Residue replacements in an antibody Fv against a Paenibacillus carrier domain-containing protein

The target is a carrier domain-containing protein from Paenibacillus: MTNTSIDSIYNQVVHVIGKIVKKSPENIVDDHQLIEDLGLDSLLFLDLLAELEAKFGFELSIDDFDPEYFHSVHSTVAFVKDRVQA

The starting Fv is: VH: EVQLVESGGGLVQPGGSLRLSCAASGFTFILHEIHWVRQAPGKGLEWVASIFAVLGATSYADSVKGRFTISADTSKNTAYLQMNSLRAEDTAVYYCARLEHDRKSGGGYLDYWGQGTLVTVSS VL: DIQMTQSPSSLSASVGDRVTITCRASQSISGRVAWYQQKPGKAPKLLIYSDSILQSGVPSRFSGSRSGTDFTLTISSLQPEDFATYYCQQKNRFTLTFGQGTKVEIK

Predicted complex (target, then binder):
């Protein structure tokens, strides 16, 4: 998707998450928890961050992290929207 | 310089509690797993618990599940090990260590260690 | 649970000897093994990670290899400072497992 709509960002984040955890995007829902529902671990999380930075063209610093940003699909999408809109 | 400094060890009676601290510096704390590894006198290394603070992810050895809780204060770059219902077999030097990820395989290894803090559980 | 069994539990060797320590996983593992050196009264020190890659500052006389579920640490020419206990370690998902240790004594 070339537009920057919220649906476009959501779909792009879900595809990245699906690539990282090896699940089809249609099997990933907004309320899924990254660890408990999708099986994310520390290495997959670092891969997720790298893919998100590459996909959306932002660069993370230590001040950008809040432990709650990456709890769920929902919070991850919110994080990306915040970084893209900056 | 990466540094890890344990504190909080001491003498405690069976059934008692103790909280260990692991103060970290020189790296991005929330992006590394922090591990507790213990060594009973004259014995080998035993993994105890880990935390990955950015996700709030924790893991425990079966021998300590339900008795020990690992946590972190990211504003202080410090991990904690709350030890409850202590037993004589918990007597050990407790090390904290940083895990670096093995990007070739998805595993990991402990590249920096603290100097340890002694916990003695004795009547 | 994956168990890591080291052999031998101890050995005595002379300066210049080739020393081999084996660590066996109880089942096939996808992860790679690390090796640690620990001297009396000190914290462990990482020697080798990812089966065979030397940590910075580790002498080239140390090497590691893998064959199936067998992982090997080799010291090609034992030096007096190599008196220590050696541990293997694997990580699978969220947990770490250490071998029991191998004590190397210098004659």
């Amino acid at each position: 998707m070339t537009n920057t709509s919220i649906d476009s960002i959501y779909n792009q984040v879900v595809h990245v998450i699906g690539k990282i955890v090896k699940k089809s995007p249609e099997n990933i829902v907004d309320d899924h928890q990254l660890i408990e529902d999708l099986g994310l671990d520390s290495l997959l999380f670092l891969d997720l961050l790298a893919e998100l930075e590459a996909k959306f063209g932002f660069e993370l610093s230590i001040d950008d992290f809040d432990p709650e940003y990456f709890h769920s699909v929902h919070s991850t999408v919110a994080f990306v929207k915040d970084r893209v809109q900056a | 310089e990466v540094q890890l400094v344990e504190s909080g060890g001491g003498l405690v009676q069976p059934g008692g509690s103790l909280r260990l601290s692991c103060a970290a510096s020189g790296f991005t704390f929330i992006l590394h797993e922090i591990h507790w590894v213990r060594q009973a006198p004259g014995k080998g290394l035993e993994w105890v618990a880990s935390i990955f603070a950015v996700l709030g992810a924790t893991s425990y050895a079966d021998s300590v599940k339900g008795r020990f809780t690992i946590s972190a204060d990211t504003s202080k770059n410090t991990a904690y090990l709350q030890m409850n219902s202590l037993r004589a077999e918990d007597t050990a030097v407790y090390y904290c260590a940083r895990l670096e990820h093995d990007r070739k395989s998805g595993g990991g290894y402990l590249d920096y260690w603290g100097q340890g803090t002694l916990v003695t559980v004795s009547s | 649970d994956i168990q890591m069994t080291q052999s031998p539990s101890s050995l005595s060797a002379s300066v210049g000897d080739r020393v081999t320590i084996t660590c066996r996983a109880s089942q096939s593992i996808s992860g790679r093994v690390a090796w640690y050196q620990q001297k009396p009264g000190k914290a462990p020190k990482l020697l080798i990670y990812s089966d065979s890659i030397l940590q910075s500052g580790v002498p080239s006389r140390f090497s590691g290899s893998r064959s199936g579920t067998d992982f090997t640490l080799t010291i090609s020419s034992l030096q007096p400072e190599d008196f220590a206990t050696y541990y293997c370690q694997q990580k699978n998902r969220f947990t770490l497992t250490f071998g029991q240790g191998t004590k190397v004594e210098i004659k």

All structures and binding effects described here come from computation, not measurement. Numbering is sequential along each chain, with H: and L: marking the antibody's heavy and light chains and target residues left unprefixed.

Round 1 puts glutamine in place of H:Phe52, threonine in place of H:Leu55 and leucine in place of H:Ala57, all in CDR-H2. H:Phe52 rests on Ser42 and Phe45, H:Leu55 lies against Ile35, Leu40, Phe45 and Phe70, and H:Ala57 grazes Ile35. Introducing these replacements gives a large decline in predicted binding. No reliable complex emerges, plausibly because polar groups now face a hydrophobic patch.

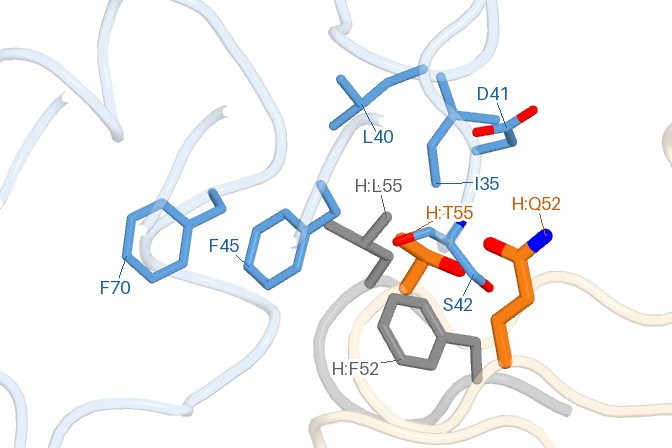
Threonine in place of H:Leu55 and glutamine in place of H:Phe52, with old side chains gray, new ones orange, and target residues including Ile35, Phe45 and Phe70 blue. Dashes in these pictures mark polar contacts in a single prediction; the text counts only contacts that most of the models share.

Round 2 puts arginine in place of H:Lys104, a CDR-H3 residue with no persistent target contact. Predicted binding goes up, and the replacement is kept. The arginine makes no lasting contact either, although H:Ile30 now reaches Ile62. Any benefit seems indirect.

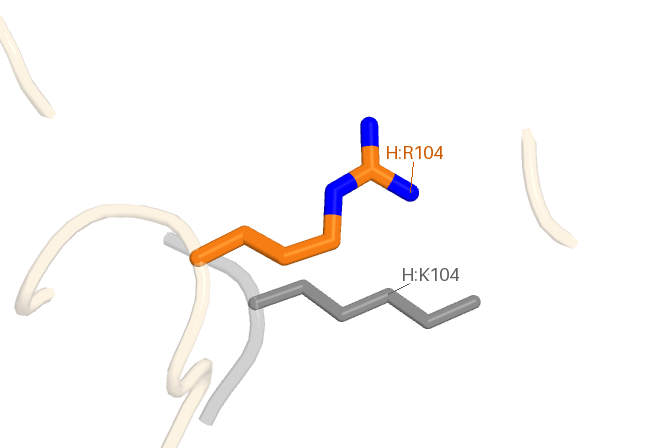
Arginine in place of H:Lys104, with no target residue near enough to draw.

Round 3 puts aspartate in place of both H:Phe52 and H:Gly106, and lysine in place of L:Arg93. H:Phe52 covers Ser42, Phe45 and Leu46, and H:Gly106 in CDR-H3 brushes Leu43. L:Arg93 in CDR-L3 meets Gly39 and hydrogen bonds to the Leu40 backbone. With these applied, binding is expected to be greatly reduced. The binding geometry becomes uncertain, and burying a carboxylate against nonpolar residues is one likely cost.

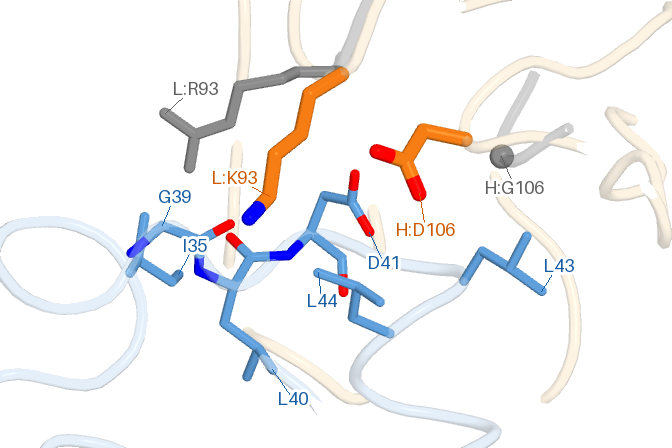
Lysine in place of L:Arg93 and aspartate in place of H:Gly106, laid onto the earlier design's pose near Gly39, Leu40 and Leu43.

Round 4 puts isoleucine in place of H:Leu55, serine in place of L:Arg93 and tryptophan in place of L:Phe94. The old residues touch Ile35 and Phe45, Gly39 and Leu40, and Asp41, respectively. Here the combination raises predicted binding and becomes the best design so far. H:Ile55 keeps the leucine's partners, L:Ser93 loses contact, and L:Trp94 spans Asp41 and Ser42. The broader indole ring may supply the gain, though it is not tested alone.

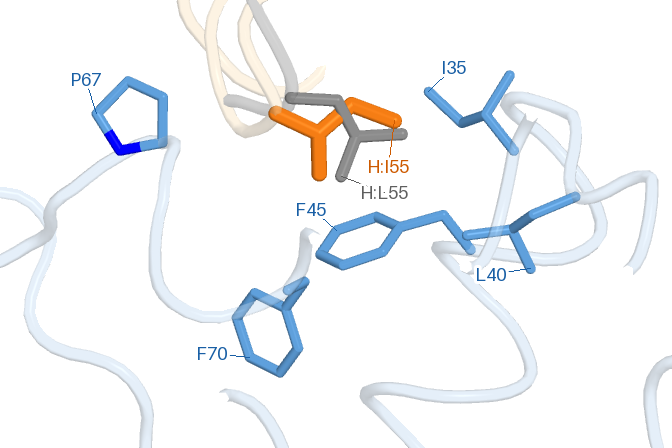
Isoleucine in place of H:Leu55, near Ile35, Phe45 and Phe70.

Round 5 puts valine in place of H:His101, glutamate in place of H:Arg103 and isoleucine in place of L:Trp94. In CDR-H3, H:His101 hydrogen bonds to Ser42 and contacts Leu43, while H:Arg103 touches Leu43 and forms a salt bridge with Asp47. L:Trp94 covers Asp41 and Ser42. Modelled affinity after these replacements is sharply reduced, and no dependable pose is found. Glutamate would probably repel Asp47, and the branched side chains offer less surface than the rings.

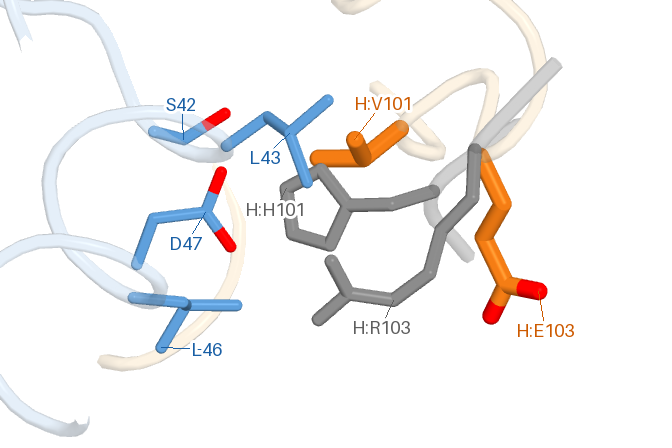
Valine in place of H:His101 and glutamate in place of H:Arg103, near Ser42, Leu43 and Asp47.

Round 6 puts methionine in place of H:Ile30, isoleucine in place of H:Leu31 and tryptophan in place of H:Phe52. In CDR-H1, H:Ile30 lies on Ile62 and Phe65, and H:Leu31 on Leu46. H:Phe52 meets Ser42, Phe45 and Leu46. Introducing the set brings a steep decline in computed binding. The Fv cannot be placed with confidence. All the new residues are hydrophobic, which suggests that shape matters too.

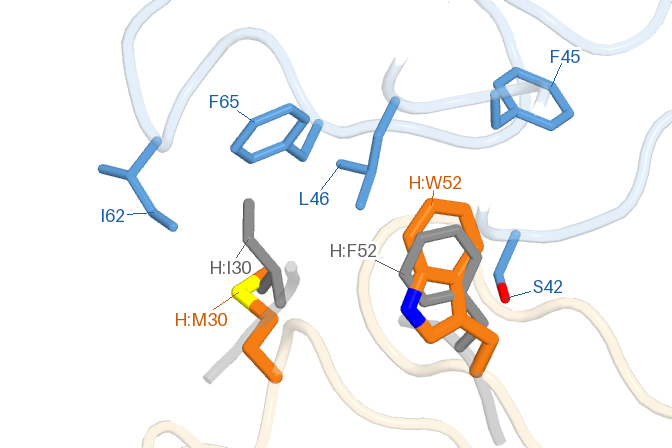
Tryptophan in place of H:Phe52 and methionine in place of H:Ile30, near Phe45, Ile62 and Phe65.

Round 7 puts leucine back in place of H:Ile55, arginine back in place of L:Ser93, and alanine in place of H:Gly108 in CDR-H3. Of these, only H:Ile55 has steady partners, Ile35 and Phe45. Predicted binding goes up, and all three are carried forward. H:Leu55 adds Phe70, L:Arg93 skims Ile35 and Gly39, and H:Ala108 makes no consistent contact. Elsewhere H:Val54 gains Phe65, while packing is lost between H:Phe52 and Leu46, H:His101 and Ser42, and H:Arg103 and Leu43. Leucine may fit the aromatic patch better and alanine may stiffen its loop, but their effects cannot be separated.

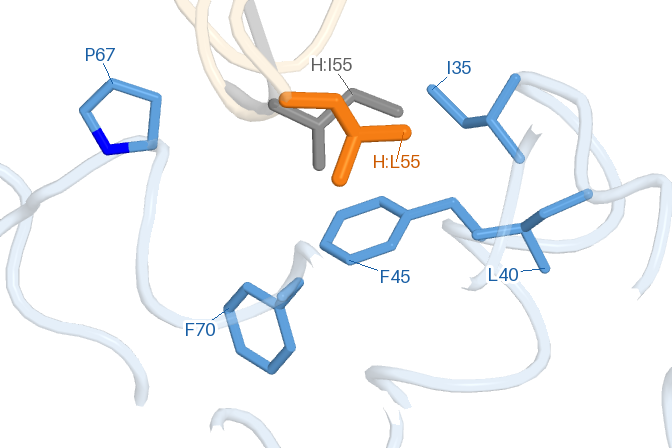
Leucine in place of H:Ile55, near Ile35, Phe45 and Phe70.

Round 8 puts glutamine in place of H:Glu33, isoleucine in place of H:Leu99 and glutamate in place of H:Gly106. H:Glu33 in CDR-H1 hydrogen bonds to Ser42, H:Leu99 in CDR-H3 grazes that serine, and H:Gly106 brushes Leu43. With these applied, binding is predicted to be much reduced. No trustworthy structure results. A neutral amide may hold the serine hydroxyl less firmly than a carboxylate, and losing glycine may distort the loop.

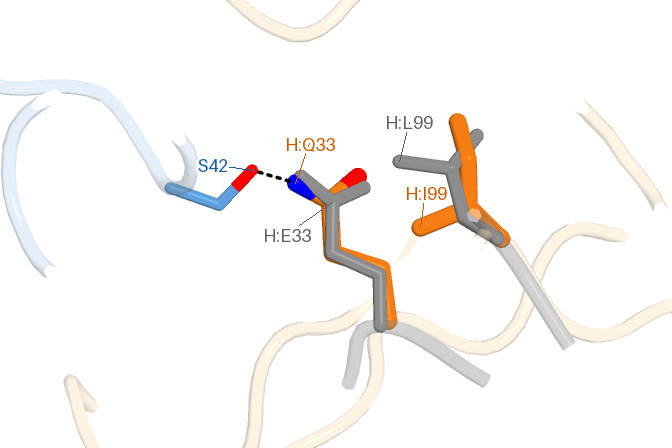
Glutamine in place of H:Glu33 and isoleucine in place of H:Leu99, near Ser42.

Round 9 puts glycine in place of H:Leu31, histidine in place of H:Phe52 and serine in place of H:Gly106. H:Leu31 sits against Leu46 and H:Phe52 against Ser42 and Phe45, while H:Gly106 just reaches Leu43. Here the replacements lower predicted binding severely. The pose is unresolved, perhaps because glycine and the smaller, more polar histidine leave Leu46 and Phe45 poorly covered.

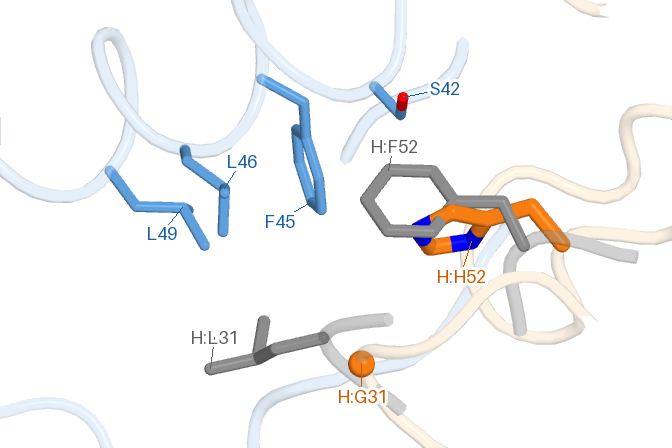
Histidine in place of H:Phe52 and glycine in place of H:Leu31, near Ser42, Phe45 and Leu46.

Round 10 puts aspartate in place of H:Glu33, valine in place of H:Ala57 and lysine in place of H:Gly106. H:Glu33 presses against Ser42 and hydrogen bonds to it, while the others lightly touch Ile35 and Leu43, respectively. Computed affinity afterwards is reduced. H:Asp33 keeps the hydrogen bond but loses the packing, probably because it is shorter, and H:Val57 and H:Lys106 remain marginal. H:Leu55 also loses Ile35. New contacts from H:Phe52 to Leu46 and from H:His101 to Ser42 and Leu46 apparently do not compensate.

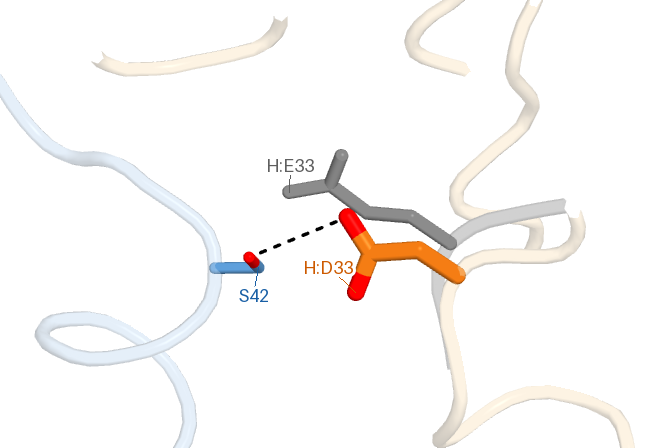
Aspartate in place of H:Glu33, near Ser42.

Round 11 puts tyrosine in place of H:Leu55, and leucine in place of both H:Ala57 and H:Gly106. H:Leu55 nestles among Ile35, Phe45 and Phe70, H:Ala57 skims Ile35, and H:Gly106 skims Leu43. Introducing them gives a large decline in modelled binding. H:Tyr55 nevertheless keeps those partners and hydrogen bonds to the Phe70 backbone, and H:Leu57 settles onto Ile35. H:Leu106 stays peripheral, while H:Leu31 loses Leu46. The contacts hardly explain so large a drop, though the added bulk may strain the fit.

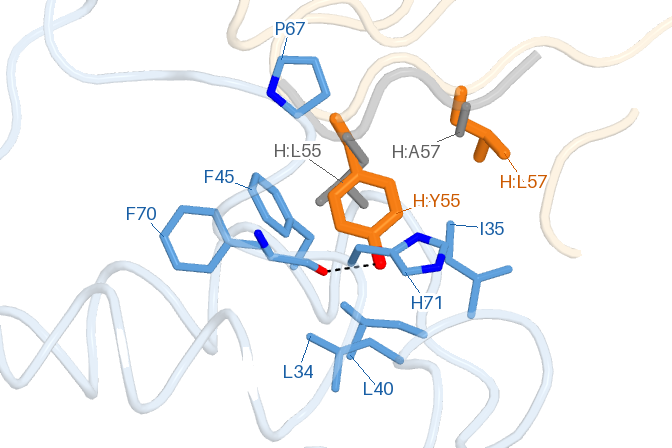
Tyrosine in place of H:Leu55 and leucine in place of H:Ala57, near Ile35, Phe45 and Phe70.

Round 12 puts asparagine in place of H:Phe52, valine in place of H:Leu99 and leucine in place of H:His101. H:Phe52 covers Ser42 and Phe45, H:Leu99 grazes Ser42, and H:His101 hydrogen bonds to Ser42 and touches Leu43. Predicted binding goes far down. H:Asn52 trades its packing for a hydrogen bond to Ser42, H:Val99 falls out of contact, and H:Leu101 rests on Ser42 and Leu43. The new polar bond is probably a poor substitute for ring contact with Phe45.

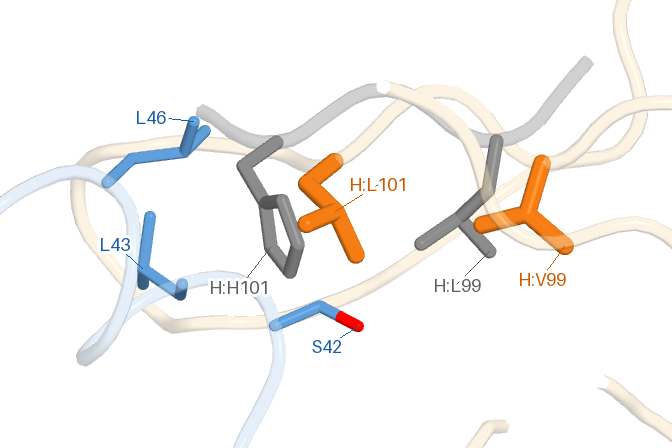
Leucine in place of H:His101 and valine in place of H:Leu99, near Ser42, Leu43 and Leu46.

Round 13 puts phenylalanine in place of H:His101, which hydrogen bonds to Ser42 and leans on Leu43. With this applied, binding is expected to be roughly maintained, and the best design so far retains histidine. H:Phe101 lies across Ser42, Leu43 and Leu46. The hydrogen bond thus seems dispensable when a ring provides wider packing.

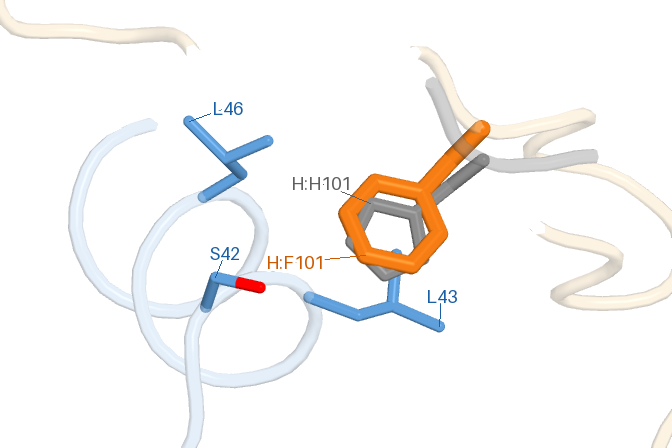
Phenylalanine in place of H:His101, near Ser42, Leu43 and Leu46.

Round 14 puts phenylalanine in place of H:Leu31, which contacts Leu46. Here the replacement keeps predicted binding about steady and is not adopted. The ring extends to Leu49 and Leu60 as well, and H:Phe52 regains Leu46, but H:Val54 loses Phe65. The hydrophobic surface appears to have room for a ring, with gains and losses perhaps cancelling.

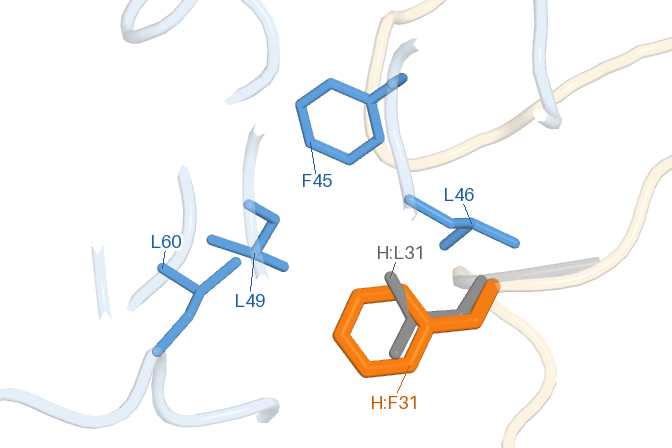
Phenylalanine in place of H:Leu31, near Leu46, Leu49 and Leu60.

Round 15 puts valine in place of both H:Ile30 and H:Leu55, and isoleucine in place of H:Phe52. H:Ile30 touches Ile62 and Phe65, H:Phe52 meets Ser42 and Phe45, and H:Leu55 reaches Ile35, Phe45 and Phe70. Predicted affinity after these replacements is greatly reduced. No convincing pose remains, possibly because the smaller, beta-branched residues cannot fill the same space.

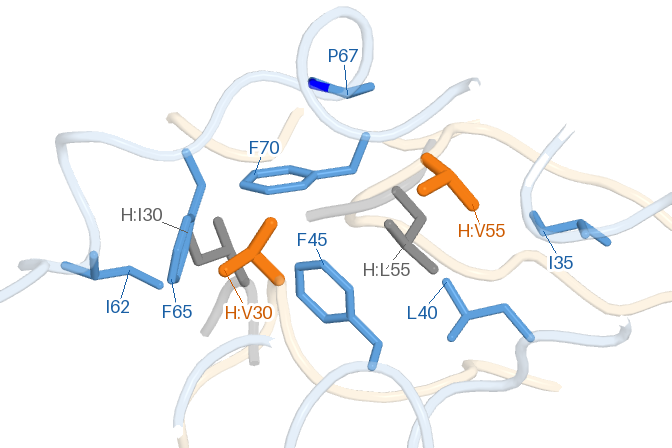
Valine in place of H:Leu55 and H:Ile30, near Ile35, Phe45, Ile62, Phe65 and Phe70.

Round 16 puts asparagine in place of H:Glu33, tyrosine in place of H:Phe52 and valine in place of H:Leu55. The old residues provide a hydrogen bond to Ser42, a ring against Ser42 and Phe45, and packing among Ile35, Phe45 and Phe70, respectively. Introducing these gives a sharp decline in computed binding, with no well-defined complex. Asparagine and valine may fall short of their partners, and the tyrosine hydroxyl may be hard to accommodate.

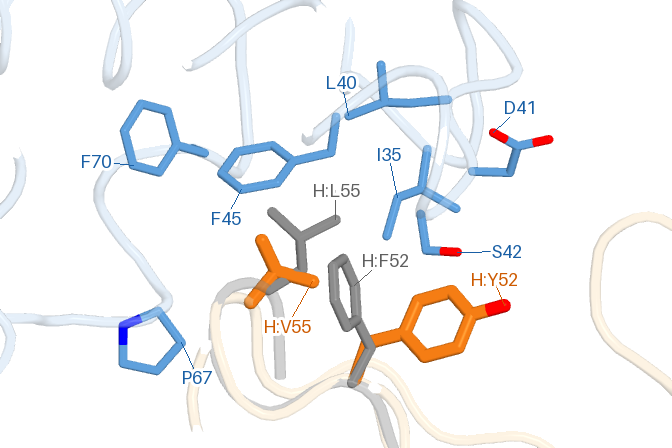
Valine in place of H:Leu55 and tyrosine in place of H:Phe52, laid onto the earlier design's pose near Ile35, Ser42, Phe45 and Phe70.

Round 17 puts asparagine in place of H:Thr28, a CDR-H1 residue resting on Ile62. Predicted binding stays about level, and threonine is retained. H:Asn28 only brushes Ile62, and H:Val54 loses Phe65, suggesting that neither contact contributes much.

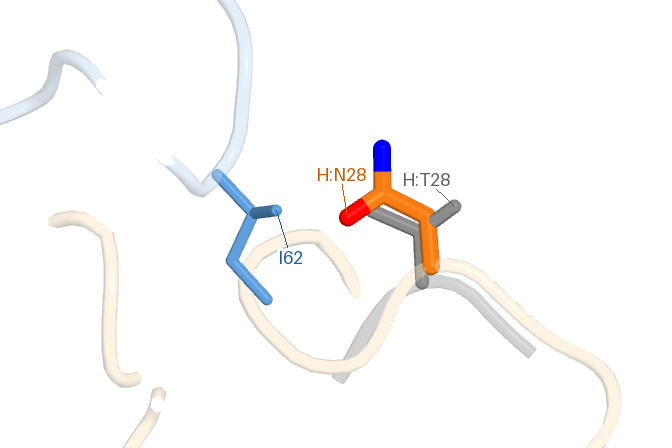
Asparagine in place of H:Thr28, near Ile62.

Round 18 puts asparagine in place of L:Arg93, which skims Ile35 and Gly39. With this applied, modelled binding is essentially maintained, and arginine stays. L:Asn93 makes only glancing contact with Asp41, consistent with a tolerant position at the rim.

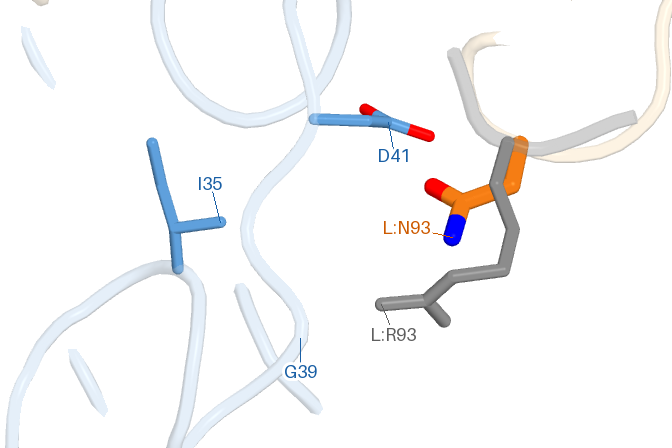
Asparagine in place of L:Arg93, near Ile35, Gly39 and Asp41.

The best design overall is that of round 7: VH: EVQLVESGGGLVQPGGSLRLSCAASGFTFILHEIHWVRQAPGKGLEWVASIFAVLGATSYADSVKGRFTISADTSKNTAYLQMNSLRAEDTAVYYCARLEHDRRSGGAYLDYWGQGTLVTVSS VL: DIQMTQSPSSLSASVGDRVTITCRASQSISGRVAWYQQKPGKAPKLLIYSDSILQSGVPSRFSGSRSGTDFTLTISSLQPEDFATYYCQQKNRWTLTFGQGTKVEIK

It differs from the start by arginine in place of H:Lys104, alanine in place of H:Gly108 and tryptophan in place of L:Phe94. Its predicted binding is far better than that of the starting Fv, and its interface is modelled with confidence.

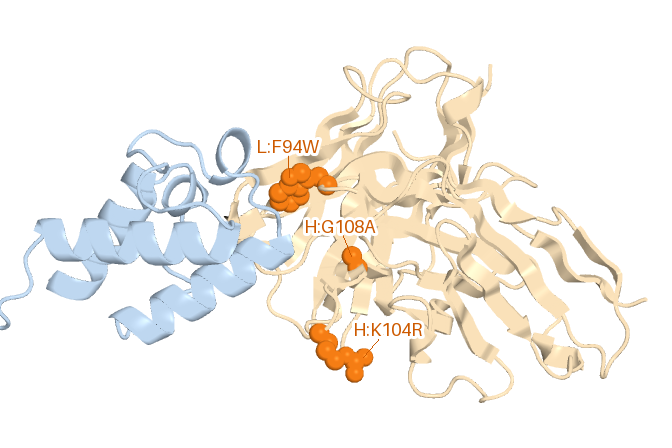
The whole final complex, with the target pale blue, the binder pale orange and side chains that differ from the start as orange spheres.

Against this target, the predictions favor closely fitted hydrophobic side chains around a polar contact at Ser42. Phenylalanine is preferred at H:52, against Ser42 and Phe45. Every variant lacking it fares far worse, though each also carries other replacements. Leucine suits H:55 among Ile35, Phe45 and Phe70, with isoleucine tolerated. H:Ile30 and H:Val54 extend the nonpolar surface over Ile62, Phe65 and Phe45, and H:31 accepts leucine or phenylalanine against Leu46.

The favored design also has glutamate at H:33 to hydrogen bond with Ser42, arginine at H:103 to pair with Asp47, and tryptophan at L:94 across Ile35, Asp41 and Ser42. Either histidine or phenylalanine serves at H:101. Arginine at H:104 is favored without steady contact, alanine at H:108 accompanies a gain, and H:28 and L:93 tolerate asparagine.

On the evidence of combined replacements, the predictions argue against shrinking or adding polarity to the central hydrophobic residues, enlarging H:Phe52, H:Ala57 or H:Gly106, shortening or neutralizing H:Glu33, and placing negative charge opposite Asp47.